# Mutations in a nanobody designed against a RimI-like acetylase

The target was a ribosomal protein S18 acetylase RimI-like enzyme from Bacteroidota, possibly a single domain of it. The site comprised a largely nonpolar helical face and neighbouring loops bearing acidic residues.

Target sequence: MNIRKATPDDIIPLSVLFDAYRVFYKKKSDPEAAQNFLKERITQNDSEILVCETAEGILVGFTQLYPLFSSRRMQKLWLLNDLFVDQEYRGQGLSIQLIDRAKQLVGDTNACGMYLETEKSNFIGNALYPRAGFTHNANSNFYEWNASNY

Starting nanobody: QVQLVESGGGLVQAGGSLRLSCAASGRTFRFAAMGWFRQAPGKEREFVAAILSRSGKTYYADSVKGRFTISRDNAKNTVYLQMNSLKPEDTAVYYCAAGFVSMYPSLESLYTYWGQGTQVTVSS

Folding the sequences together gives this model.
């Protein structure tokens, strides 16, 4: 397995993997929209995408991080927004390897850390993230406002 | 660039057999899955069978289980569909497809490259 930054040459296979990720979470498959979304992220440089690549050149996992800032620390921060591994390749520690590579990105960018949010019902993720060194933040509330209700 | 070429279609009587082939060429050697879909006149294209590159695991539509067998020859970069006990309702254009993910092998939107199709006609 090779864990590396995505390049523009990855867009087609990555967009299919990203769409499969969305279908896994019960969204309608739309690989063209996935491709346009990812191309825009790369073109505008508003995310960092890390991929797992097999020796055969097949992309089997990815994580996408969005840049943020902590105003209180006056430092860069990363949101680990997406983490996914193809089910054929699960059970090999690839999620941990992707997270470890994302920790390297935090260091390389002099960021103060990274955080994520996940549903309480995500039992796999909620078991994974503590093993990967994340600490559960019980002292904060998460609030949403949805424009579609307005 | 990727090119998929189907062959082996034709006219056959009900109860007969055909073997379809799909040869992949170009820079195509790194697909996670290959499969077959079919489209009868006036109908939506439907899943028939798929094979995963790593595990060799196969998937079949319920309508073809036990009658059709998908296989792969890695040396020739070719996927086959052996169709036995053919029925008139198997009449369709059969398309080979290749995709970059192993998941949801029946979901046609996850297949990136498609062949031009080969006609299979089963007469009663």
């Amino acid at each position: 397995m090779n864990i590396r930054k995505a390049t523009p040459d990855d867009i087609i296979p990555l967009s299919v993997l990203f769409d499969a990720y969305r279908v896994f979470y019960k969204k309608k498959s739309d690989p063209e929209a996935a491709q346009n979304f990812l191309k825009e992220r790369i073109t505008q440089n508003d995310s960092e995408i890390l991929v797992c690549e097999t020796a055969e050149g097949i992309l089997v996992g990815f994580t996408q991080l969005y840049p943020l800032f902590s105003s209180r620390r006056m430092q860069k921060l990363w949101l680990l927004n997406d983490l996914f591994v193809d089910q054929e390749y699960r059970g090999q520690g690839l999620s941990i390897q992707l997270i470890d590579r994302a920790k390297q990105l935090v260091g390389d960018t002099n960021a103060c850390g990274m955080y994520l949010e996940t549903e309480k019902s995500n039992f796999i993720g909620n078991a994974l993230y503590p093993r990967a060194g994340f600490t559960h933040n019980a002292n904060s509330n998460f609030y949403e406002w949805n424009a579609s209700n307005y | 660039q990727v090119q998929l070429v189907e062959s082996g279609g034709g006219l056959v009587q009900a109860g007969g057999s055909l073997r379809l082939s799909c040869a992949a060429s170009g820079r195509t050697f790194r697909f996670a899955a290959m499969g077959w879909f079919r489209q009868a006149p006036g109908k939506e294209r439907e899943f028939v069978a798929a094979i995963l590159s790593r595990s060799g695991k196969t998937y079949y539509a319920d309508s073809v289980k036990g009658r059709f067998t998908i296989s792969r020859d890695n040396a020739k970069n070719t996927v086959y569909l052996q169709m036995n006990s053919l029925k008139p309702e198997d009449t369709a254009v059969y398309y080979c497809a290749a995709g970059f993910v192993s998941m949801y092998p029946s979901l046609e939107s996850l297949y990136t490259y498609w062949g031009q199709g080969t006609q299979v006609t089963v007469s009663s």

All structures and effects on binding described here came from computation rather than experiment. Residues are numbered sequentially along each chain, not by an antibody scheme. Each mutant was made from the running best, initially the starting nanobody, and compared with it.

## Mutant 1

The pair p.Ser102Pro + p.Tyr104Asn was predicted to be severely damaging. In the binder's CDR3, Ser102 had made a backbone hydrogen bond to target Asp86, while Tyr104 had lain against target Val23 and hydrogen-bonded to the Phe24 backbone. The mutant could not be placed reliably. Proline lacks a backbone NH and asparagine offers little nonpolar surface, so either could have contributed.

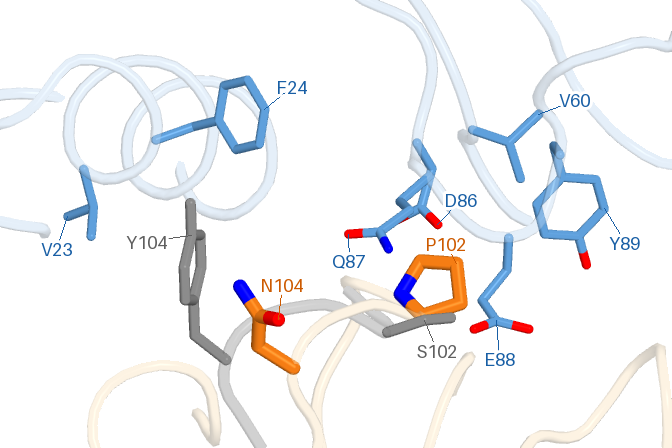
The p.Ser102Pro + p.Tyr104Asn sites with target Val23, Phe24, Asp86 and Glu88, showing old side chains in gray, new ones in orange and target residues in blue. These views use one predicted model apiece and draw its polar contacts as dashes; the text goes by what most predictions agree on, which may be fewer bonds.

## Mutant 2

With p.Phe100Tyr + p.Tyr104Phe, predicted binding was stronger, and this mutant became the running best. In CDR3, Tyr100 kept phenylalanine's contacts with target Ile12, Pro13 and Val16. Phe104 gave up the hydrogen bond but rested against target Ala20, Val23 and Phe24. A wholly nonpolar ring may have suited that patch, although neither mutation was tested alone.

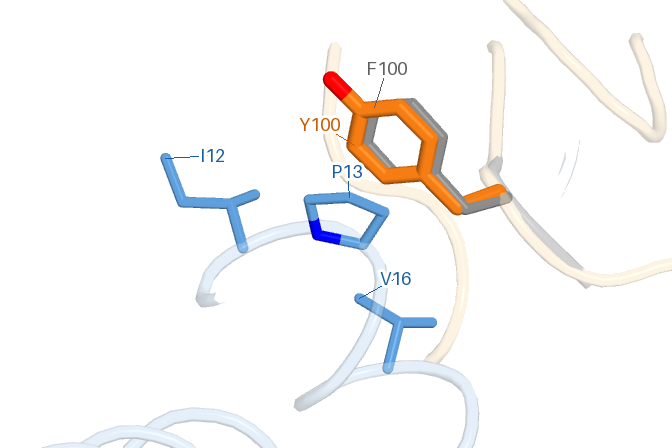
The p.Phe100Tyr site with target Ile12, Pro13 and Val16.

## Mutant 3

A large predicted loss followed p.Arg54Asn + p.Ser102Arg. The binder's CDR2 Arg54 had hydrogen-bonded to the target Glu88 backbone and touched Tyr89, while its Ser102 had sat against target Asp86 and Glu88. No trustworthy complex emerged. Despite its complementary charge, arginine may have been too bulky at position 102.

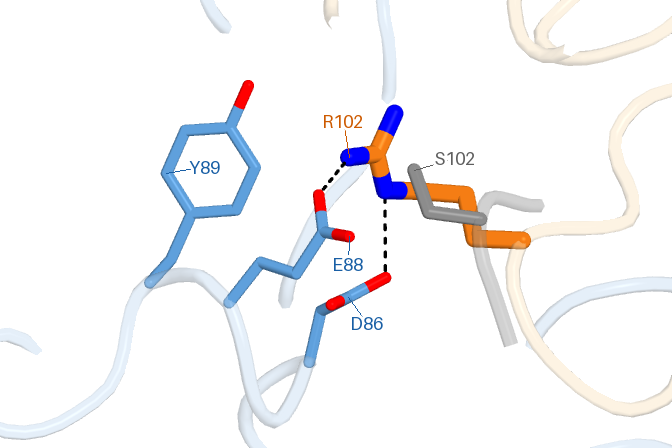
The p.Ser102Arg site with target Asp86, Glu88 and Tyr89.

## Mutant 4

The combination p.Tyr100Phe + p.Leu107Ala + p.Leu110Val was expected to reduce affinity sharply, and its placement was uncertain. In CDR3, Leu107 had covered target Val23, and Leu110 had covered target Val16, Asp19 and Ala20. Phe100 had been accommodated in the starting design, so shortening the leucines was the likelier cause.

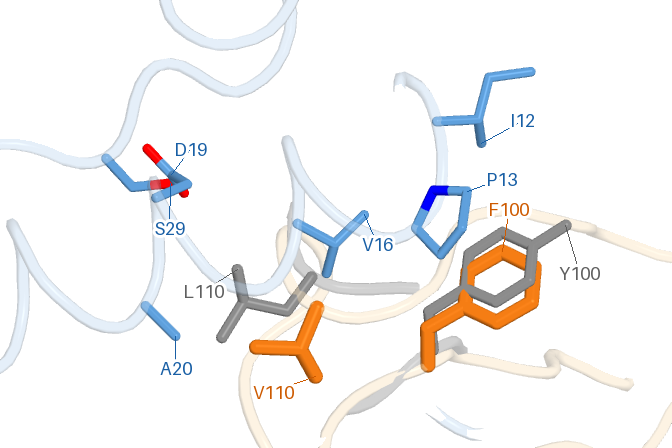
The p.Tyr100Phe and p.Leu110Val sites with target Ile12, Pro13, Val16, Asp19 and Ala20.

## Mutant 5

For p.Tyr100His + p.Leu110Glu, the predicted effect was strongly negative. Both original side chains had contacted target Val16, and the mutant yielded no dependable binding geometry. More polar groups plausibly suited this surface poorly, and glutamate could also have been repelled by target Asp19.

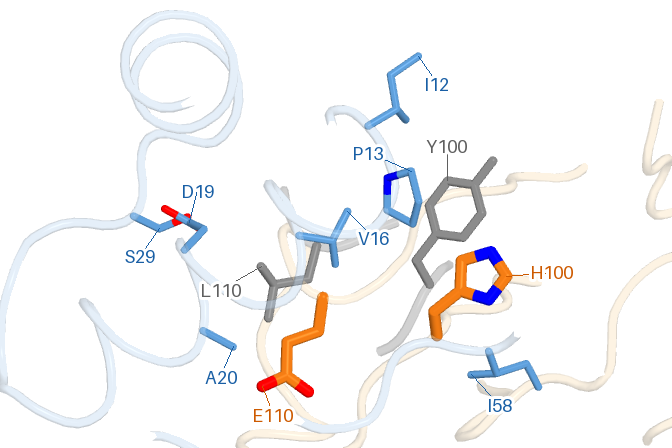
The p.Tyr100His + p.Leu110Glu sites with target Ile12, Pro13, Val16, Asp19 and Ala20.

## Mutant 6

Predicted binding was much weaker with p.Ser109Tyr + p.Leu110Phe. Tyr109 in CDR3 still touched target Ser29 but lost serine's hydrogen bond to it and the contact with Pro31. Phe110 exchanged target Val16 for Val23, which binder Leu107 no longer reached. The two rings appeared too large to preserve the loop's fit.

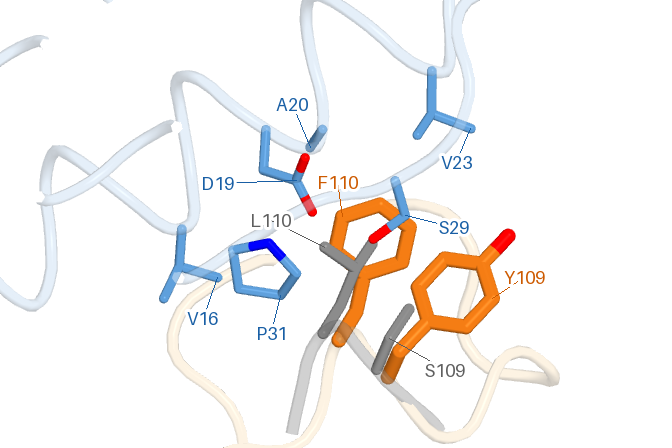
The p.Ser109Tyr + p.Leu110Phe sites with target Val16, Val23, Ser29 and Pro31.

## Mutant 7

The single mutation p.Met103Gln produced a predicted gain and became the running best. In CDR3, methionine had contacted target Phe24, Phe84, Asp86 and Gln87. Glutamine retained Phe84 and Gln87 and added hydrogen bonds to the Gln87 backbone and Arg90; binder Ser102 also gained a backbone hydrogen bond to Gln87. An amide of similar length apparently suited this partly polar location.

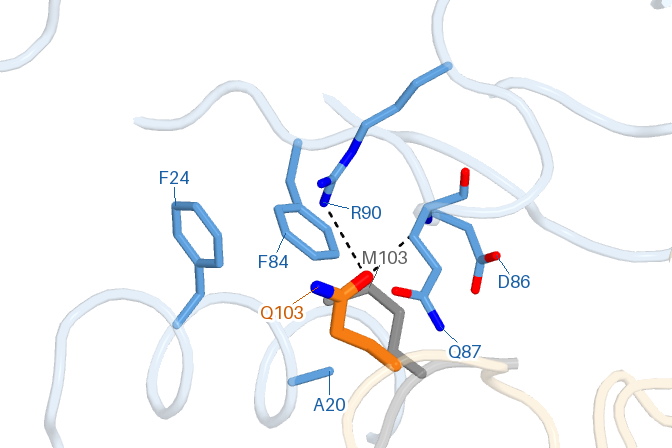
The p.Met103Gln site with target Phe24, Phe84, Gln87 and Arg90.

## Mutant 8

The CDR3 pair p.Gly99Ser + p.Ser106Asp was predicted to be advantageous and was carried forward. Neither original residue had engaged the target consistently; Ser99 only grazed target Val16, and Asp106 made no lasting contact. Binder Gln103 gained contact with target Asp86 but lost its hydrogen bond to Arg90. These contacts did not explain the result.

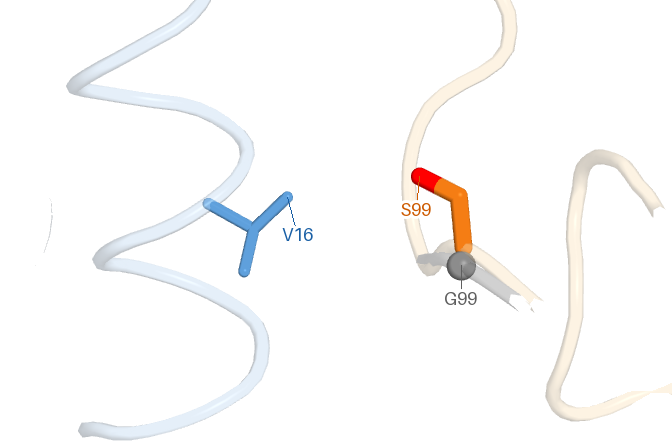
The p.Gly99Ser site with target Val16.

## Mutant 9

Introducing p.Leu107Met + p.Leu110Val gave a large predicted loss. Met107 preserved leucine's contacts with target Val23 and Ser29. Val110, however, lost target Asp19 and Ala20 and scarcely reached Val16, suggesting that this shorter, branched side chain was the main liability.

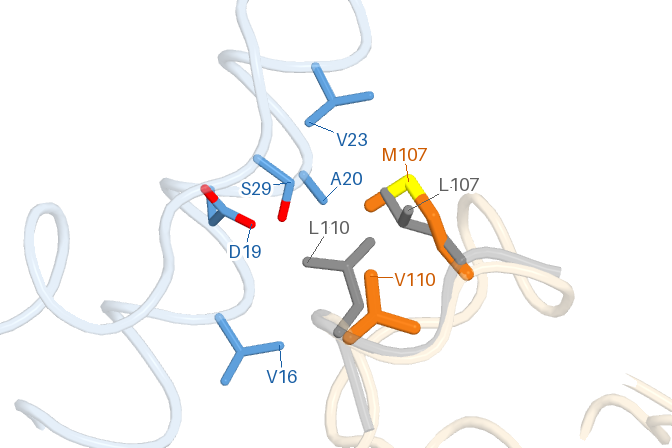
The p.Leu107Met + p.Leu110Val sites with target Val16, Asp19, Ala20, Val23 and Ser29.

## Mutant 10

The mutations p.Ser102Gly + p.Leu107Ala + p.Leu110Ala were predicted to be highly damaging. By this stage, binder Ser102 had been hydrogen-bonded to target Asp86 and Gln87, while both leucines lay along the target helix. Trimming all three left no credible model of the complex, probably because polar and nonpolar contacts were removed together.

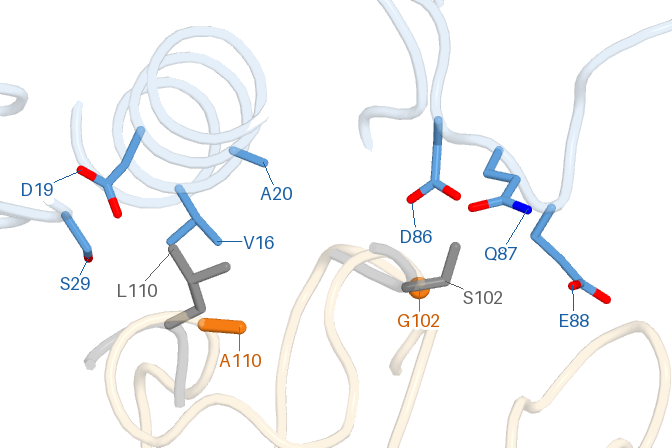
The p.Ser102Gly and p.Leu110Ala sites with target Val16, Asp19, Ala20, Asp86 and Gln87.

## Mutant 11

The predicted effect of p.Gln103Pro + p.Leu107Phe was markedly negative. Pro103 kept target Phe84 and Asp86 but lost Gln87, while Phe107 kept target Val23 but lost Ser29. Binder Val101 also lost contact with target Ala20, and binder Ser102 lost its hydrogen bond to target Gln87. Proline's rigidity or the larger ring may have distorted CDR3.

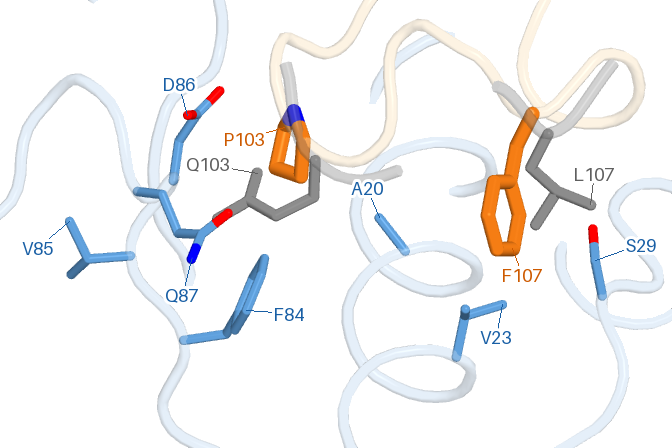
The p.Gln103Pro + p.Leu107Phe sites with target Val23, Ser29, Phe84, Asp86 and Gln87.

## Mutant 12

On its own, p.Leu110Pro was expected to reduce affinity greatly. Proline only brushed target Val16 and lost Asp19 and Ala20. Binder Val101 and Leu107 lost target Ala20 and Val23, respectively, and binder Gln103 lost its hydrogen bond to target Gln87. Leucine's reach, its backbone freedom or both therefore seemed to support the whole loop.

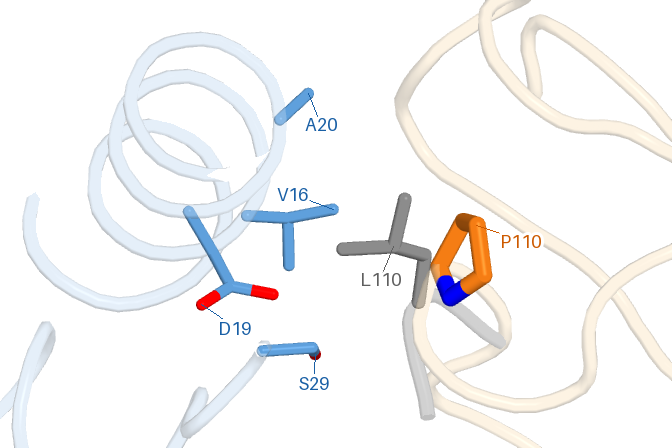
The p.Leu110Pro site with target Val16, Asp19 and Ala20.

## Mutant 13

With p.Gln103Lys + p.Leu110His, predicted binding was weaker. Lys103 made a backbone hydrogen bond to target Asp86 but lost Phe84 and the hydrogen bond to Gln87, and it brought positive charge near Arg90. His110 retained leucine's contacts and hydrogen-bonded to target Asp19, while binder Arg54 lost contact with target Glu88. Repulsion was a plausible cause, though a cost from histidine's polarity could not be excluded.

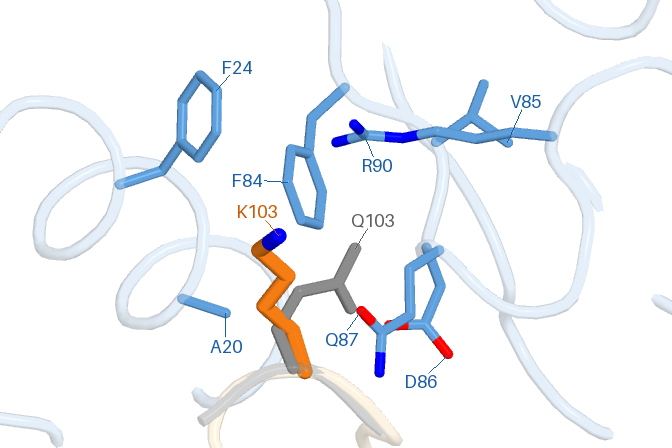
The p.Gln103Lys site with target Phe84, Asp86, Gln87 and Arg90.

## Mutant 14

The combination p.Phe29Ser + p.Arg54Gly + p.Gln103Met was expected to enhance affinity and became the running best. In CDR1, phenylalanine had only skimmed target Ile58, whereas serine hydrogen-bonded to the target Glu56 backbone. Neighbouring binder Arg30 gained a salt bridge with target Asp10 and a hydrogen bond to the Asp9 backbone, despite approaching the like-charged Arg4.

Gly54 largely abandoned target Glu88 and Tyr89, and Met103 regained target Phe24 while giving up the hydrogen bond to Gln87. Binder Ser55 and Ser102 also lost hydrogen bonds, to target Glu88 and Asp86 respectively. The new CDR1 contacts may have outweighed these losses, but no mutation could be credited individually.

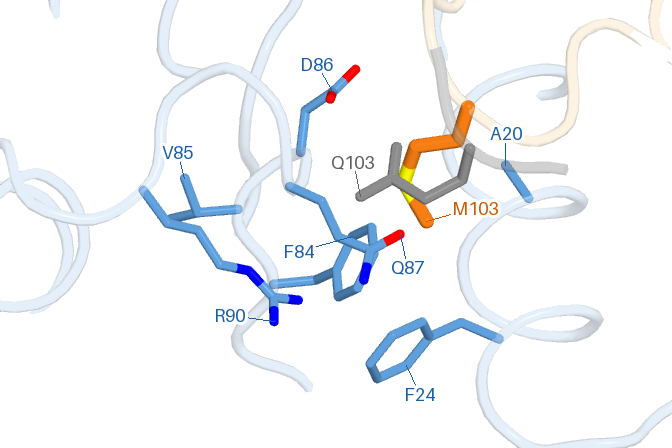
The p.Gln103Met site with target Phe24, Phe84, Asp86 and Gln87.

## Mutant 15

A large predicted loss accompanied p.Val101Leu + p.Phe104Ala + p.Leu107Met. In CDR3, Val101 had fitted against target Val16, Leu17 and Ala20, Phe104 against Ala20, Val23 and Phe24, and Leu107 against Val23. The mutant's position on the target remained unresolved. Methionine had preserved position 107's contacts in mutant 9, so losing the ring or crowding position 101 seemed more likely responsible.

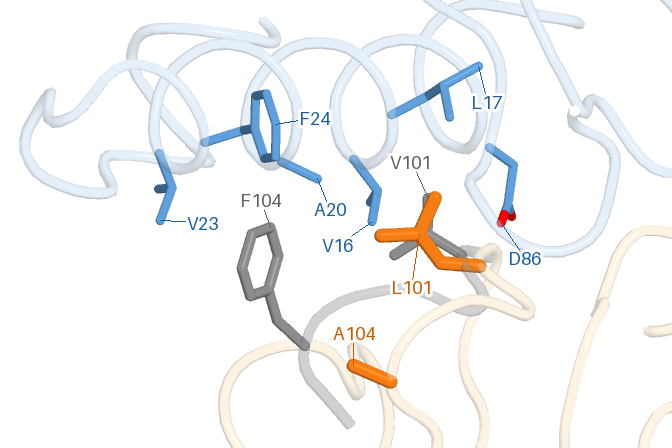
The p.Val101Leu and p.Phe104Ala sites with target Val16, Leu17, Ala20, Val23 and Phe24.

## Final design and preferences of the site

Mutant 14 was the best overall, with a confidently modelled interface and much stronger predicted binding than the start. It carried p.Phe29Ser + p.Arg54Gly + p.Gly99Ser + p.Phe100Tyr + p.Tyr104Phe + p.Ser106Asp, with position 103 back at methionine.

Final nanobody: QVQLVESGGGLVQAGGSLRLSCAASGRTSRFAAMGWFRQAPGKEREFVAAILSGSGKTYYADSVKGRFTISRDNAKNTVYLQMNSLKPEDTAVYYCAASYVSMFPDLESLYTYWGQGTQVTVSS

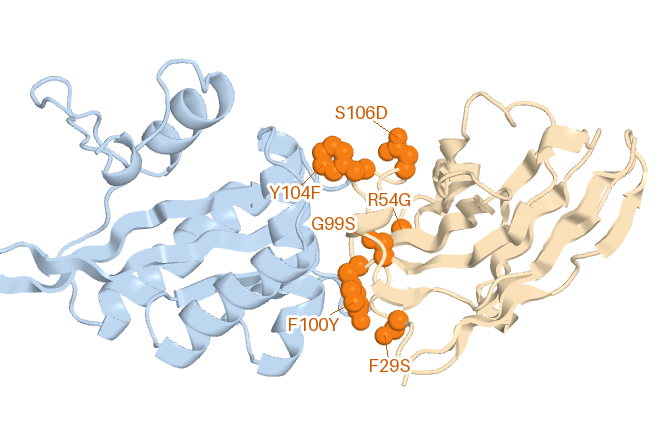
The final complex, with the target in pale blue, the binder in pale orange and side chains differing from the start as orange spheres.

The predictions favored a nonpolar CDR3 surface along the target helix from Ile12 to Phe24: aromatic rings at binder positions 100 and 104, valine at 101, and leucines at 107 and 110. Small serines were retained at 102 and 109, beside target Glu88 and Ser29 respectively. Position 103 accepted a long, uncharged side chain against target Phe84 and Gln87, with glutamine preferred in the only isolated comparison.

Around this core, the favored design paired basic binder residues with target acids: Arg27 with Asp9, Arg30 with Asp9 and Asp10, and Lys57 with Glu88. Its own Ser29 hydrogen-bonded to the target Glu56 backbone.

The predictions disfavored every mutant that replaced binder Leu110, although only proline was tested alone. They also argued, from combined mutations, against proline at 102 or 103, bulk at 102 or 109, loss of the ring at 104, and positive charge at 103 near target Arg90.